The target was gas vesicle synthesis protein GvpO from Clostridium.

Target sequence (residues written without a prefix): MLMVSIINSVNKFFEEVLEEKCRILGVVKDGENWKSICEVQIDPEYTTRKGIGDMVEIYNVYLDDKQEIVGYEVVSTQRRAMENNGFI

Starting antibody Fv (heavy chain H: and light chain L:, each numbered sequentially): VH: EVQLVESGGGLVQPGGSLRLSCAASGFSIYLIVIHWVRQAPGKGLEWIGEIDGTTGNTNVHEKFKDRFTISVDKAKNSAYLQMNSLRAEDTAVYYCTRFYFNINTGEYVAVWGQGTLVTVSS VL: DIQLTQSPSSLSASVGDRVTITCRASESLLLGRRNRLQWYQQKPGKAPKLLIYAASKLPSGVPSRFSGSGSGTDFTLTISSLQPEDFATYYCQQYVIGITFGQGTKLEIK

In silico complex, binder last:
């Protein structure tokens, strides 16, 4: 399935290239461009010590028409409980 | 290749309103995060906020939340900065910008527009 | 907000000099394994140009005389042999929580 292929590519990219675990919040397409919206938990020890709750770093991961990763961008840090308007 | 062009700057009276536009080309605004940054004459860079074109989620600095709103229009492939209750200290060059990592080149890329000048003066 | 304080605010130097500019953050910018700090160069009348990302990484097309170092709260931009085209204002920037720029360092070449 196309969605499974995208999820596998994104998980592999985070594990092998960024050395982070991610949670995929959603996948969107516009024309030939794909985007996966991913969150990475910021250091739980740090956020617990600071009392600021669960903080995540949001990534937009871009894929081509063959579901291969072509780039990413880091969105600003957010609380996990913050409203994300992705389609998941 | 992504290009960003700001427009809509000009002279406005204190208390007035102005909407700035950030037109994207080479990429869909729907898929990216656009940031707004300003620079007052002779001063440093000041981040205003950002919008994720897909979700419509914004993150606007507390200093501006009451007066400035960021939005996108997918059909026009543009982002907007709506500025209300303008003051003299809002006089600045306003930039839109986008950041991303290109895995094919191995580089982090920052795309900036040329800026648009807003002057708030009676 | 995370405050970024640059030092010095301005300096003059000669071609060929080694120049260092510091950026101190009010909180650690190292979360996990990456420092969330960037350096920008801005020449008069131009938009900023990305110079260094992730505290120490140099984009293609940026001259190798530029380097970044530091971790956590203390960061340094170094120009190993100053060239005439390096006169500019330099900014550090964080993206841990929101975005903050340092106040800038104006570099004048004599």
């Amino acid at each position: 399935m196309l969605m499974v292929s995208i999820i596998n590519s994104v998980n592999k990219f985070f594990e092998e290239v960024l050395e982070e675990k991610c949670r995929i919040l959603g996948v969107v397409k516009d024309g030939e461009n794909w985007k996966s919206i991913c969150e990475v938990q910021i250091d739980p020890e740090y956020t617990t010590r600071k009392g600021i709750g669960d903080m995540v770093e949001i990534y937009n991961v871009y894929l081509d028409d063959k579901q291969e990763i072509v780039g990413y961008e880091v969105v600003s840090t957010q609380r996990r409980a913050m409203e994300n308007n992705g389609f998941i | 290749e992504v290009q960003l062009v700001e427009s809509g700057g000009g002279l406005v009276q204190p208390g007035g309103s102005l909407r700035l536009s950030c037109a994207a080309s080479g990429f869909s605004i729907y898929l990216i995060v656009i940031h707004w940054v300003r620079q007052a004459p002779g001063k440093g860079l000041e981040w205003i906020g950002e919008i994720d074109g897909t979700t419509g989620n914004t993150n606007v600095h507390e200093k501006f939340k009451d007066r400035f709103t960021i939005s996108v229009d997918k059909a026009k492939n543009s982002a907007y900065l709506q500025m209300n209750s303008l003051r003299a200290e809002d006089t600045a060059v306003y930039y839109c910008t986008r950041f991303y990592f290109n895995i094919n080149t191995g580089e982090y890329v920052a795309v900036w527009g040329q800026g648009t000048l807003v002057t708030v003066s009676s | 907000d995370i405050q970024l304080t640059q030092s010095p605010s301005s300096l003059s130097a000669s071609v060929g000099d080694r120049v260092t500019i510091t950026c101190r953050a009010s909180e650690s910018l190292l979360l996990g394994r990456r420092n969330r700090l960037q350096w920008y160069q801005q020449k008069p009348g131009k938009a900023p140009k990305l110079l260094i990302y992730a505290a120490s990484k140099l984009p293609s097309g940026v001259p190798s005389r530029f380097s970044g170092s530091g971790s956590g709260t203390d960061f340094t931009l170094t120009i190993s042999s100053l060239q005439p085209e390096d006169f500019a204002t330099y900014y550090c920037q964080q993206y841990v929580i929101g975005i903050t720029f340092g106040q800038g360092t104006k570099l004048e070449i004599k």

All structures and binding outcomes were computed, and none were measured.

The modeled complex suggested that H:F99A, H:N104Y and L:Y95F left binding about the same as in the parent sequence, which was kept. In CDR-H3, H:Y104 gained a hydrogen bond to D64 and packed on V70, but H:I103 lost its packing on G71. L:F95 rested on V74 as the tyrosine had, so that contact apparently needed no hydroxyl.

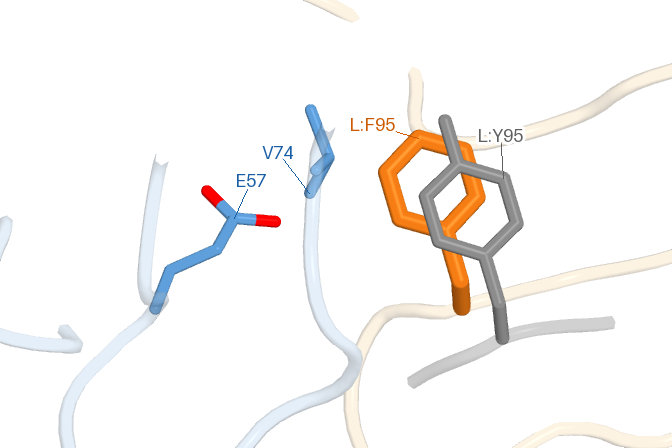
L:Y95F near E57 and V74, with the old side chain in gray, the new one in orange and target residues in blue. Dashes in these pictures mark polar contacts in a single prediction; the discussion ignores those that don't recur across predictions.

With H:L31A, H:N59S, H:F101R and L:G32R, the binder was predicted to grip more loosely than the parent sequence. No reliable pose emerged, so only the old contacts offered clues. H:L31 had lain against D30 and N33, and H:F101 against Y72. Alanine and arginine may have replaced that packing poorly.

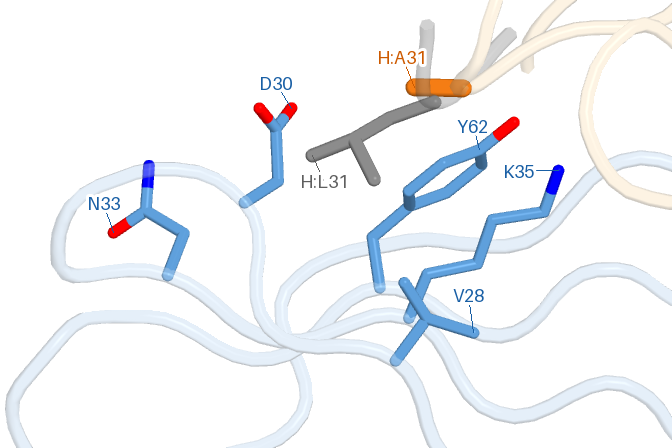
H:L31A with V28, D30, N33, K35 and Y62.

H:Y100H, H:F101W, H:N104D and L:Y95R amounted to a predicted regression. The parent's rings at H:100, H:101 and L:95 had met E73, Y72 and V74, respectively. The variant could not be placed with confidence, and the effects of resizing rings and adding charges could not be separated.

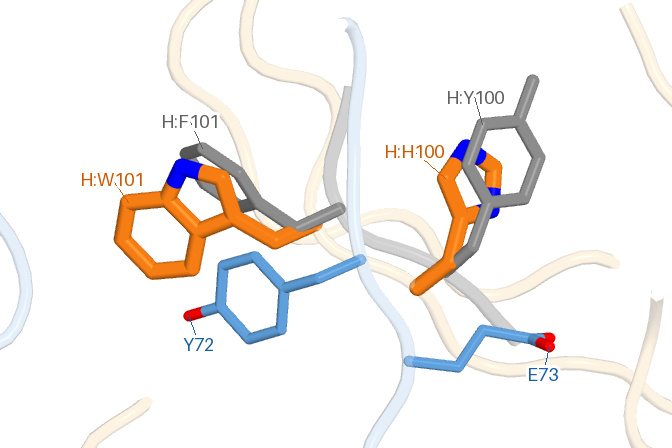
H:F101W and H:Y100H beside Y72 and E73.

Modeling indicated that H:D52T, H:T55S and H:Y100K loosened binding and left the pose uncertain. Threonine could not keep the salt bridge from H:D52 in CDR-H2 to K35, a plausible cost, although the ring against E73 was removed at the same time.

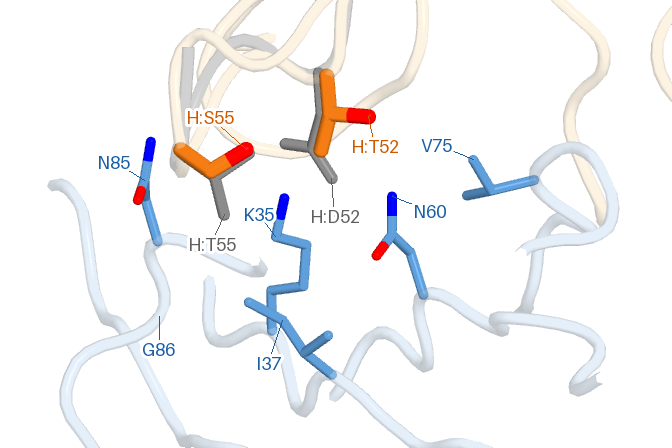
H:D52T and H:T55S laid onto the parent's pose, near K35, I37, N60 and V75.

Once H:I32A, H:Y100W and L:G32L were made, the predicted grip tightened, and this variant became the parent sequence. In CDR-L1, glycine had only grazed D43, whereas L:L32 nestled against E20, V40, I42 and E57. Covering that partly hydrophobic patch seemed the likeliest benefit, since H:A32 and H:W100 made only light contact. H:I103 also gained packing on Y72, while hydrogen bonds to K35 and S76 were lost.

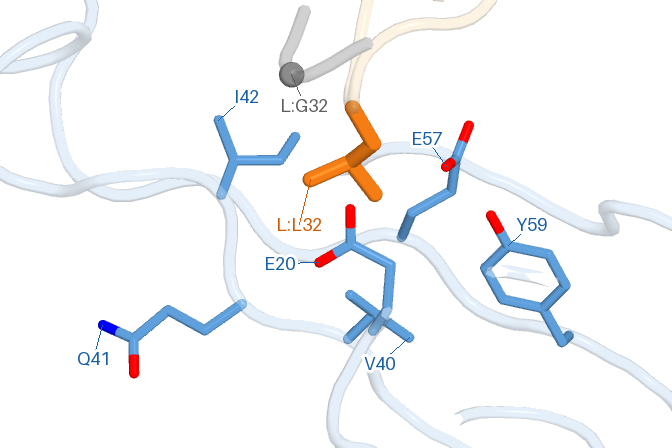
L:G32L among E20, V40, Q41, I42, E57 and Y59.

H:F99L, H:F101V and H:N104K registered as a computed step back from the new parent, with no dependable pose. H:F99 and H:N104 had hardly reached the target, but H:F101 had both paired with the backbone of Y72 and packed against it. Losing its ring was therefore the leading suspect.

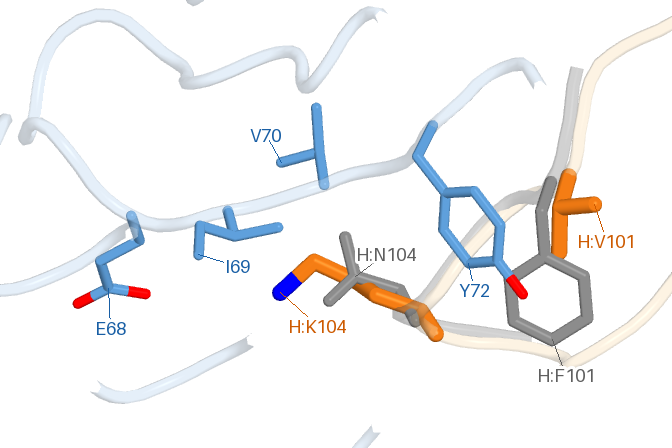
H:F101V and H:N104K near E68, I69, V70 and Y72.

The model suggested that H:Y30K, H:L31K, L:L32K and L:R33Y weakened binding greatly, and it settled on no pose. Lysines replaced the packing residues near D30 and on the V40/I42 patch, while tyrosine removed the charge that had paired L:R33 with E19 and E20. Nearby acidic residues evidently did not guarantee that lysine would suit a site.

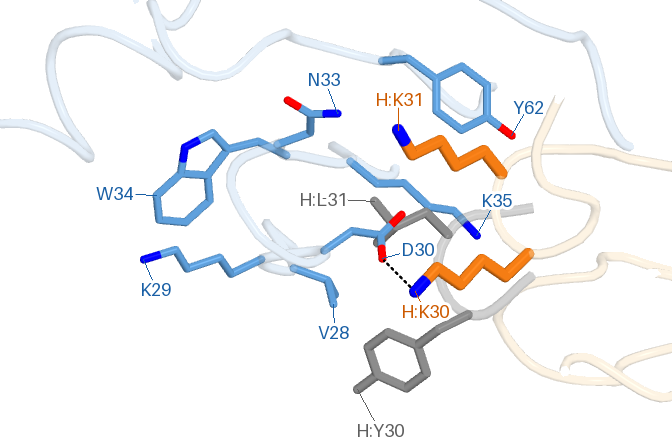
H:L31K and H:Y30K near D30, N33, K35 and Y62.

After H:F101Y, L:L31I and L:L32Y, the binder was expected to hold more loosely than the parent. H:Y101 kept the Y72 contacts, and L:I31 still met I42. L:Y32, however, traded the leucine's broad packing for a hydrogen bond to the Q41 backbone, suggesting that the ring fitted this patch poorly. H:I103 also lost packing and L:R33 its bridge to E20, despite new polar contacts from L:R34 and H:E50.

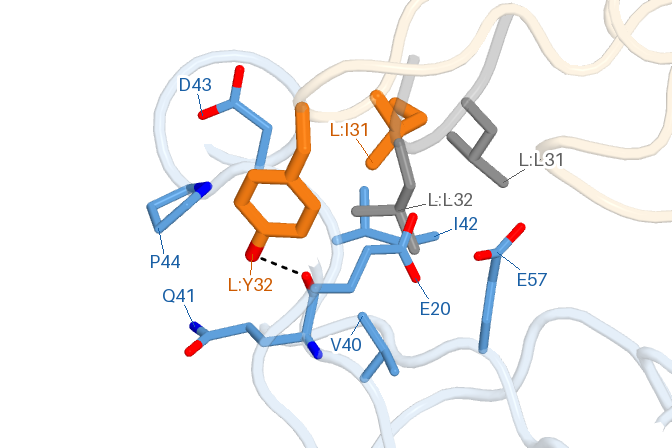
L:L32Y and L:L31I near E20, V40, Q41, I42 and E57.

H:S28N, H:R98M and L:R36I produced a large predicted regression and an unresolved pose. L:R36 had formed a salt bridge with E57 and a hydrogen bond to Y59, neither possible for an isoleucine side chain. H:M98 also removed a positive charge near E73, and H:N28 altered a hydrogen-bond partner of D30, so the cause remained ambiguous.

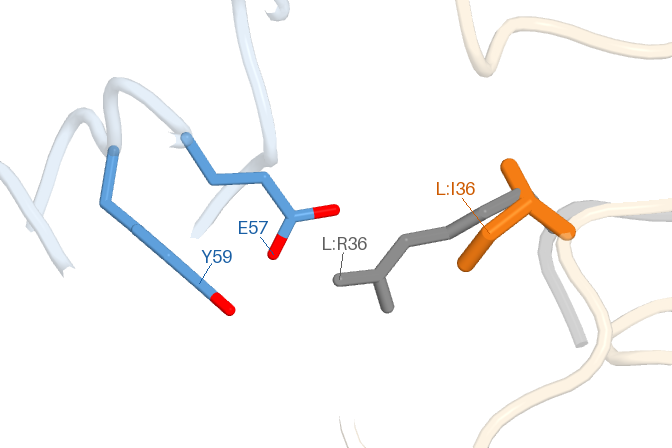
L:R36I beside E57 and Y59.

The modeled complex suggested that H:D52E and H:I103V tightened binding greatly, and both were carried forward. H:E52 kept the K35 salt bridge and added a hydrogen bond to N60, probably helped by its longer reach. The smaller H:V103 retained the V70 backbone pairing and packing on F13, V70 and G71, though not Y72. The H:L31 backbone also regained its bond to K35. Neither mutation was tested alone.

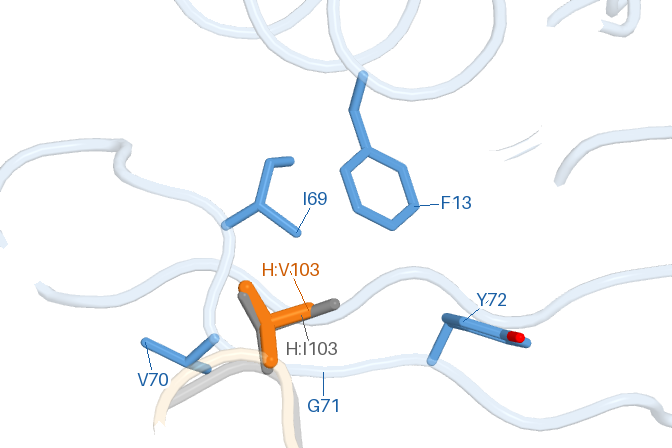
H:I103V against F13, I69, V70, G71 and Y72.

With H:L31E, H:V103I, L:L31F and L:R34L, the predicted grip was far looser than the parent's, and no credible pose was found. H:E31 put an acid where leucine had packed on D30, possibly causing repulsion. L:L34 could not reproduce an arginine side chain's hydrogen bonding near the L18 backbone, and the residues facing I42 and F13 both grew bulkier.

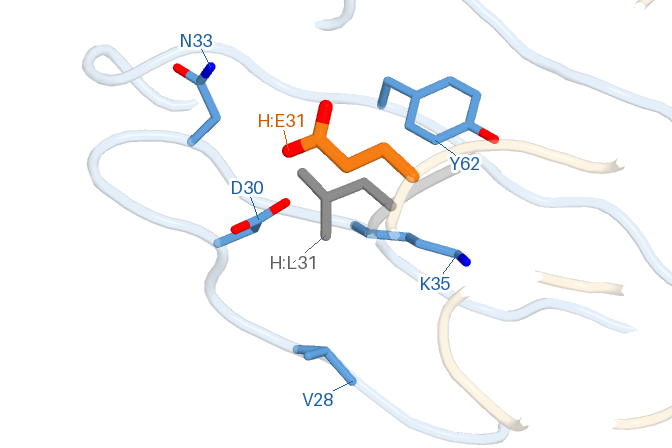
H:L31E with V28, D30, N33, K35 and Y62.

H:V33T, H:N57T, H:F101Y and L:L30V gave a predicted improvement and joined the parent sequence. In CDR-H1, valine had packed on E73 and V75, whereas the similarly shaped H:T33 hydrogen-bonded to E73 through both backbone and side chain. A hydroxyl plausibly suited that carboxylate better than a methyl. H:Y101 preserved the Y72 contacts, and H:T57 and L:V30 made no lasting ones. Elsewhere, H:E52 gained packing on V75 and L:I97 on T77.

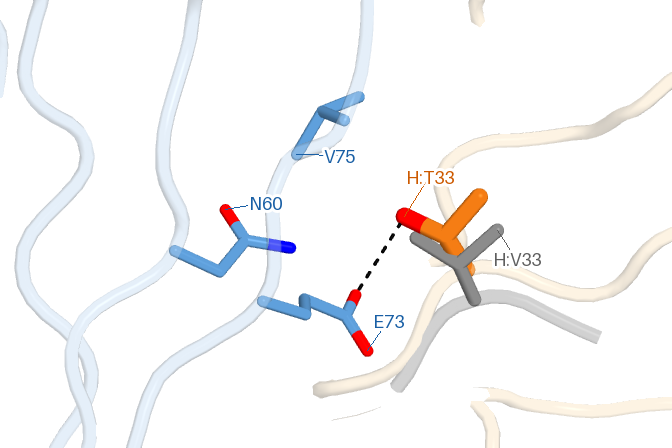
H:V33T near N60, E73 and V75.

Modeling indicated that H:G56L, L:L29V and L:Y95S tightened binding, so this variant became the parent. The contacts did not explain the gain. None of the new residues touched the target consistently, the packing of L:Y95 on V74 disappeared, and H:S28, H:Y30 and H:K74 lost contacts with D30.

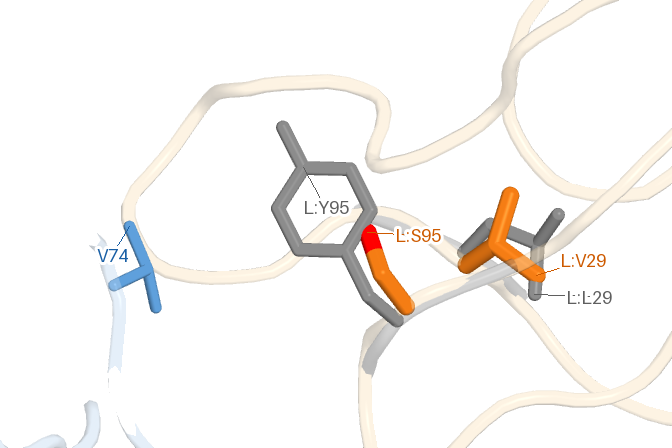
L:Y95S and L:L29V, shown with V74.

Once H:T54D, L:R33K and L:R36Y were made, the binder was expected to grip far more loosely, with no trustworthy pose. L:Y36 gave up the salt bridge to E57. L:K33 kept its charge but lacked the guanidinium group that had engaged E19 and E20, and H:D54 replaced a threonine that had hydrogen-bonded to K35. Any of these could have contributed.

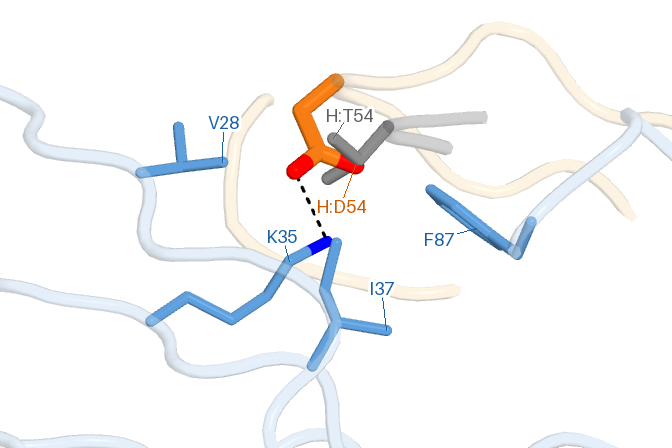
H:T54D near V28, K35, I37 and F87.

H:E52N, H:Y101L and L:L31Y brought a large computed regression, again without a settled pose. Asparagine removed the charge facing K35, leucine removed the ring on Y72, and tyrosine added bulk against I42 and Y46. Earlier losing variants had carried similar changes, though never in isolation.

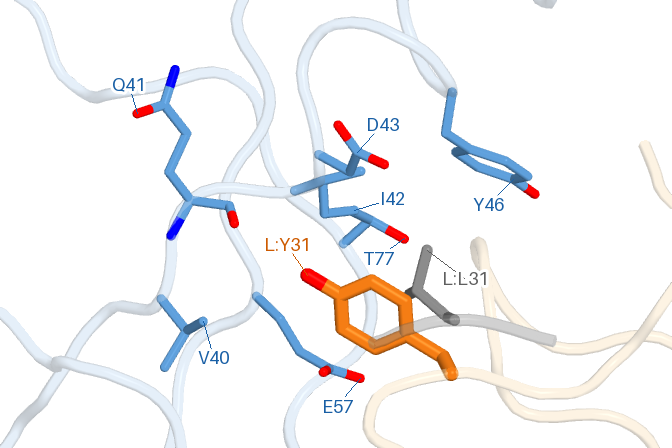
L:L31Y near V40, I42, D43 and Y46.

The best design combined H:I32A, H:V33T, H:D52E, H:G56L, H:N57T, H:Y100W, H:F101Y, H:I103V, L:L29V, L:L30V, L:G32L and L:Y95S. It had a confidently modeled interface and was predicted to bind far better than the starting antibody.

Final sequence: VH: EVQLVESGGGLVQPGGSLRLSCAASGFSIYLATIHWVRQAPGKGLEWIGEIEGTTLTTNVHEKFKDRFTISVDKAKNSAYLQMNSLRAEDTAVYYCTRFWYNVNTGEYVAVWGQGTLVTVSS VL: DIQLTQSPSSLSASVGDRVTITCRASESVVLLRRNRLQWYQQKPGKAPKLLIYAASKLPSGVPSRFSGSGSGTDFTLTISSLQPEDFATYYCQQSVIGITFGQGTKLEIK

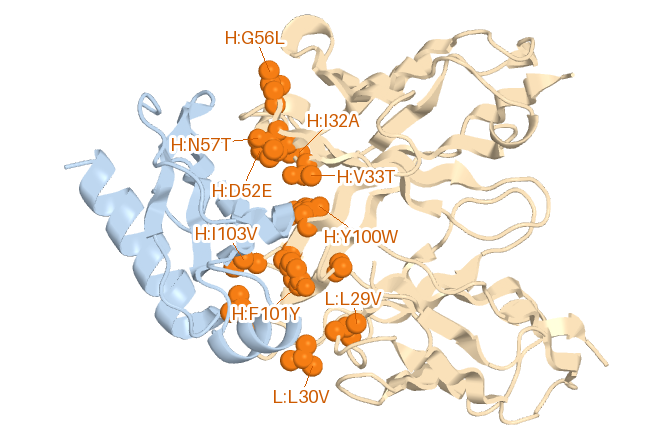
The final complex, with the target in pale blue, the binder in pale orange and side chains that differ from the start as orange spheres.

Overall, the predictions favored a CDR-H3 that paired with the target backbone at V70 and Y72, with phenylalanine or tyrosine at H:101 and a compact valine at H:103 against F13. They favored leucines at L:31 and L:32 over the V40/I42/Y46 surface, and another at H:31 beside D30. The preferred polar partners were glutamate at H:52 for K35 and N60, threonine at H:54 for K35, and H:T33 and H:R98 for E73. On the light chain, arginines at L:33, L:34 and L:36 served E19/E20, the L18 backbone and E57, respectively.

The predictions disfavored variants that neutralized H:52, replaced those arginines, removed the H:101 ring, or put charges or aromatic rings in place of the contacting leucines. Because every variant combined mutations, each single-position preference remained an inference.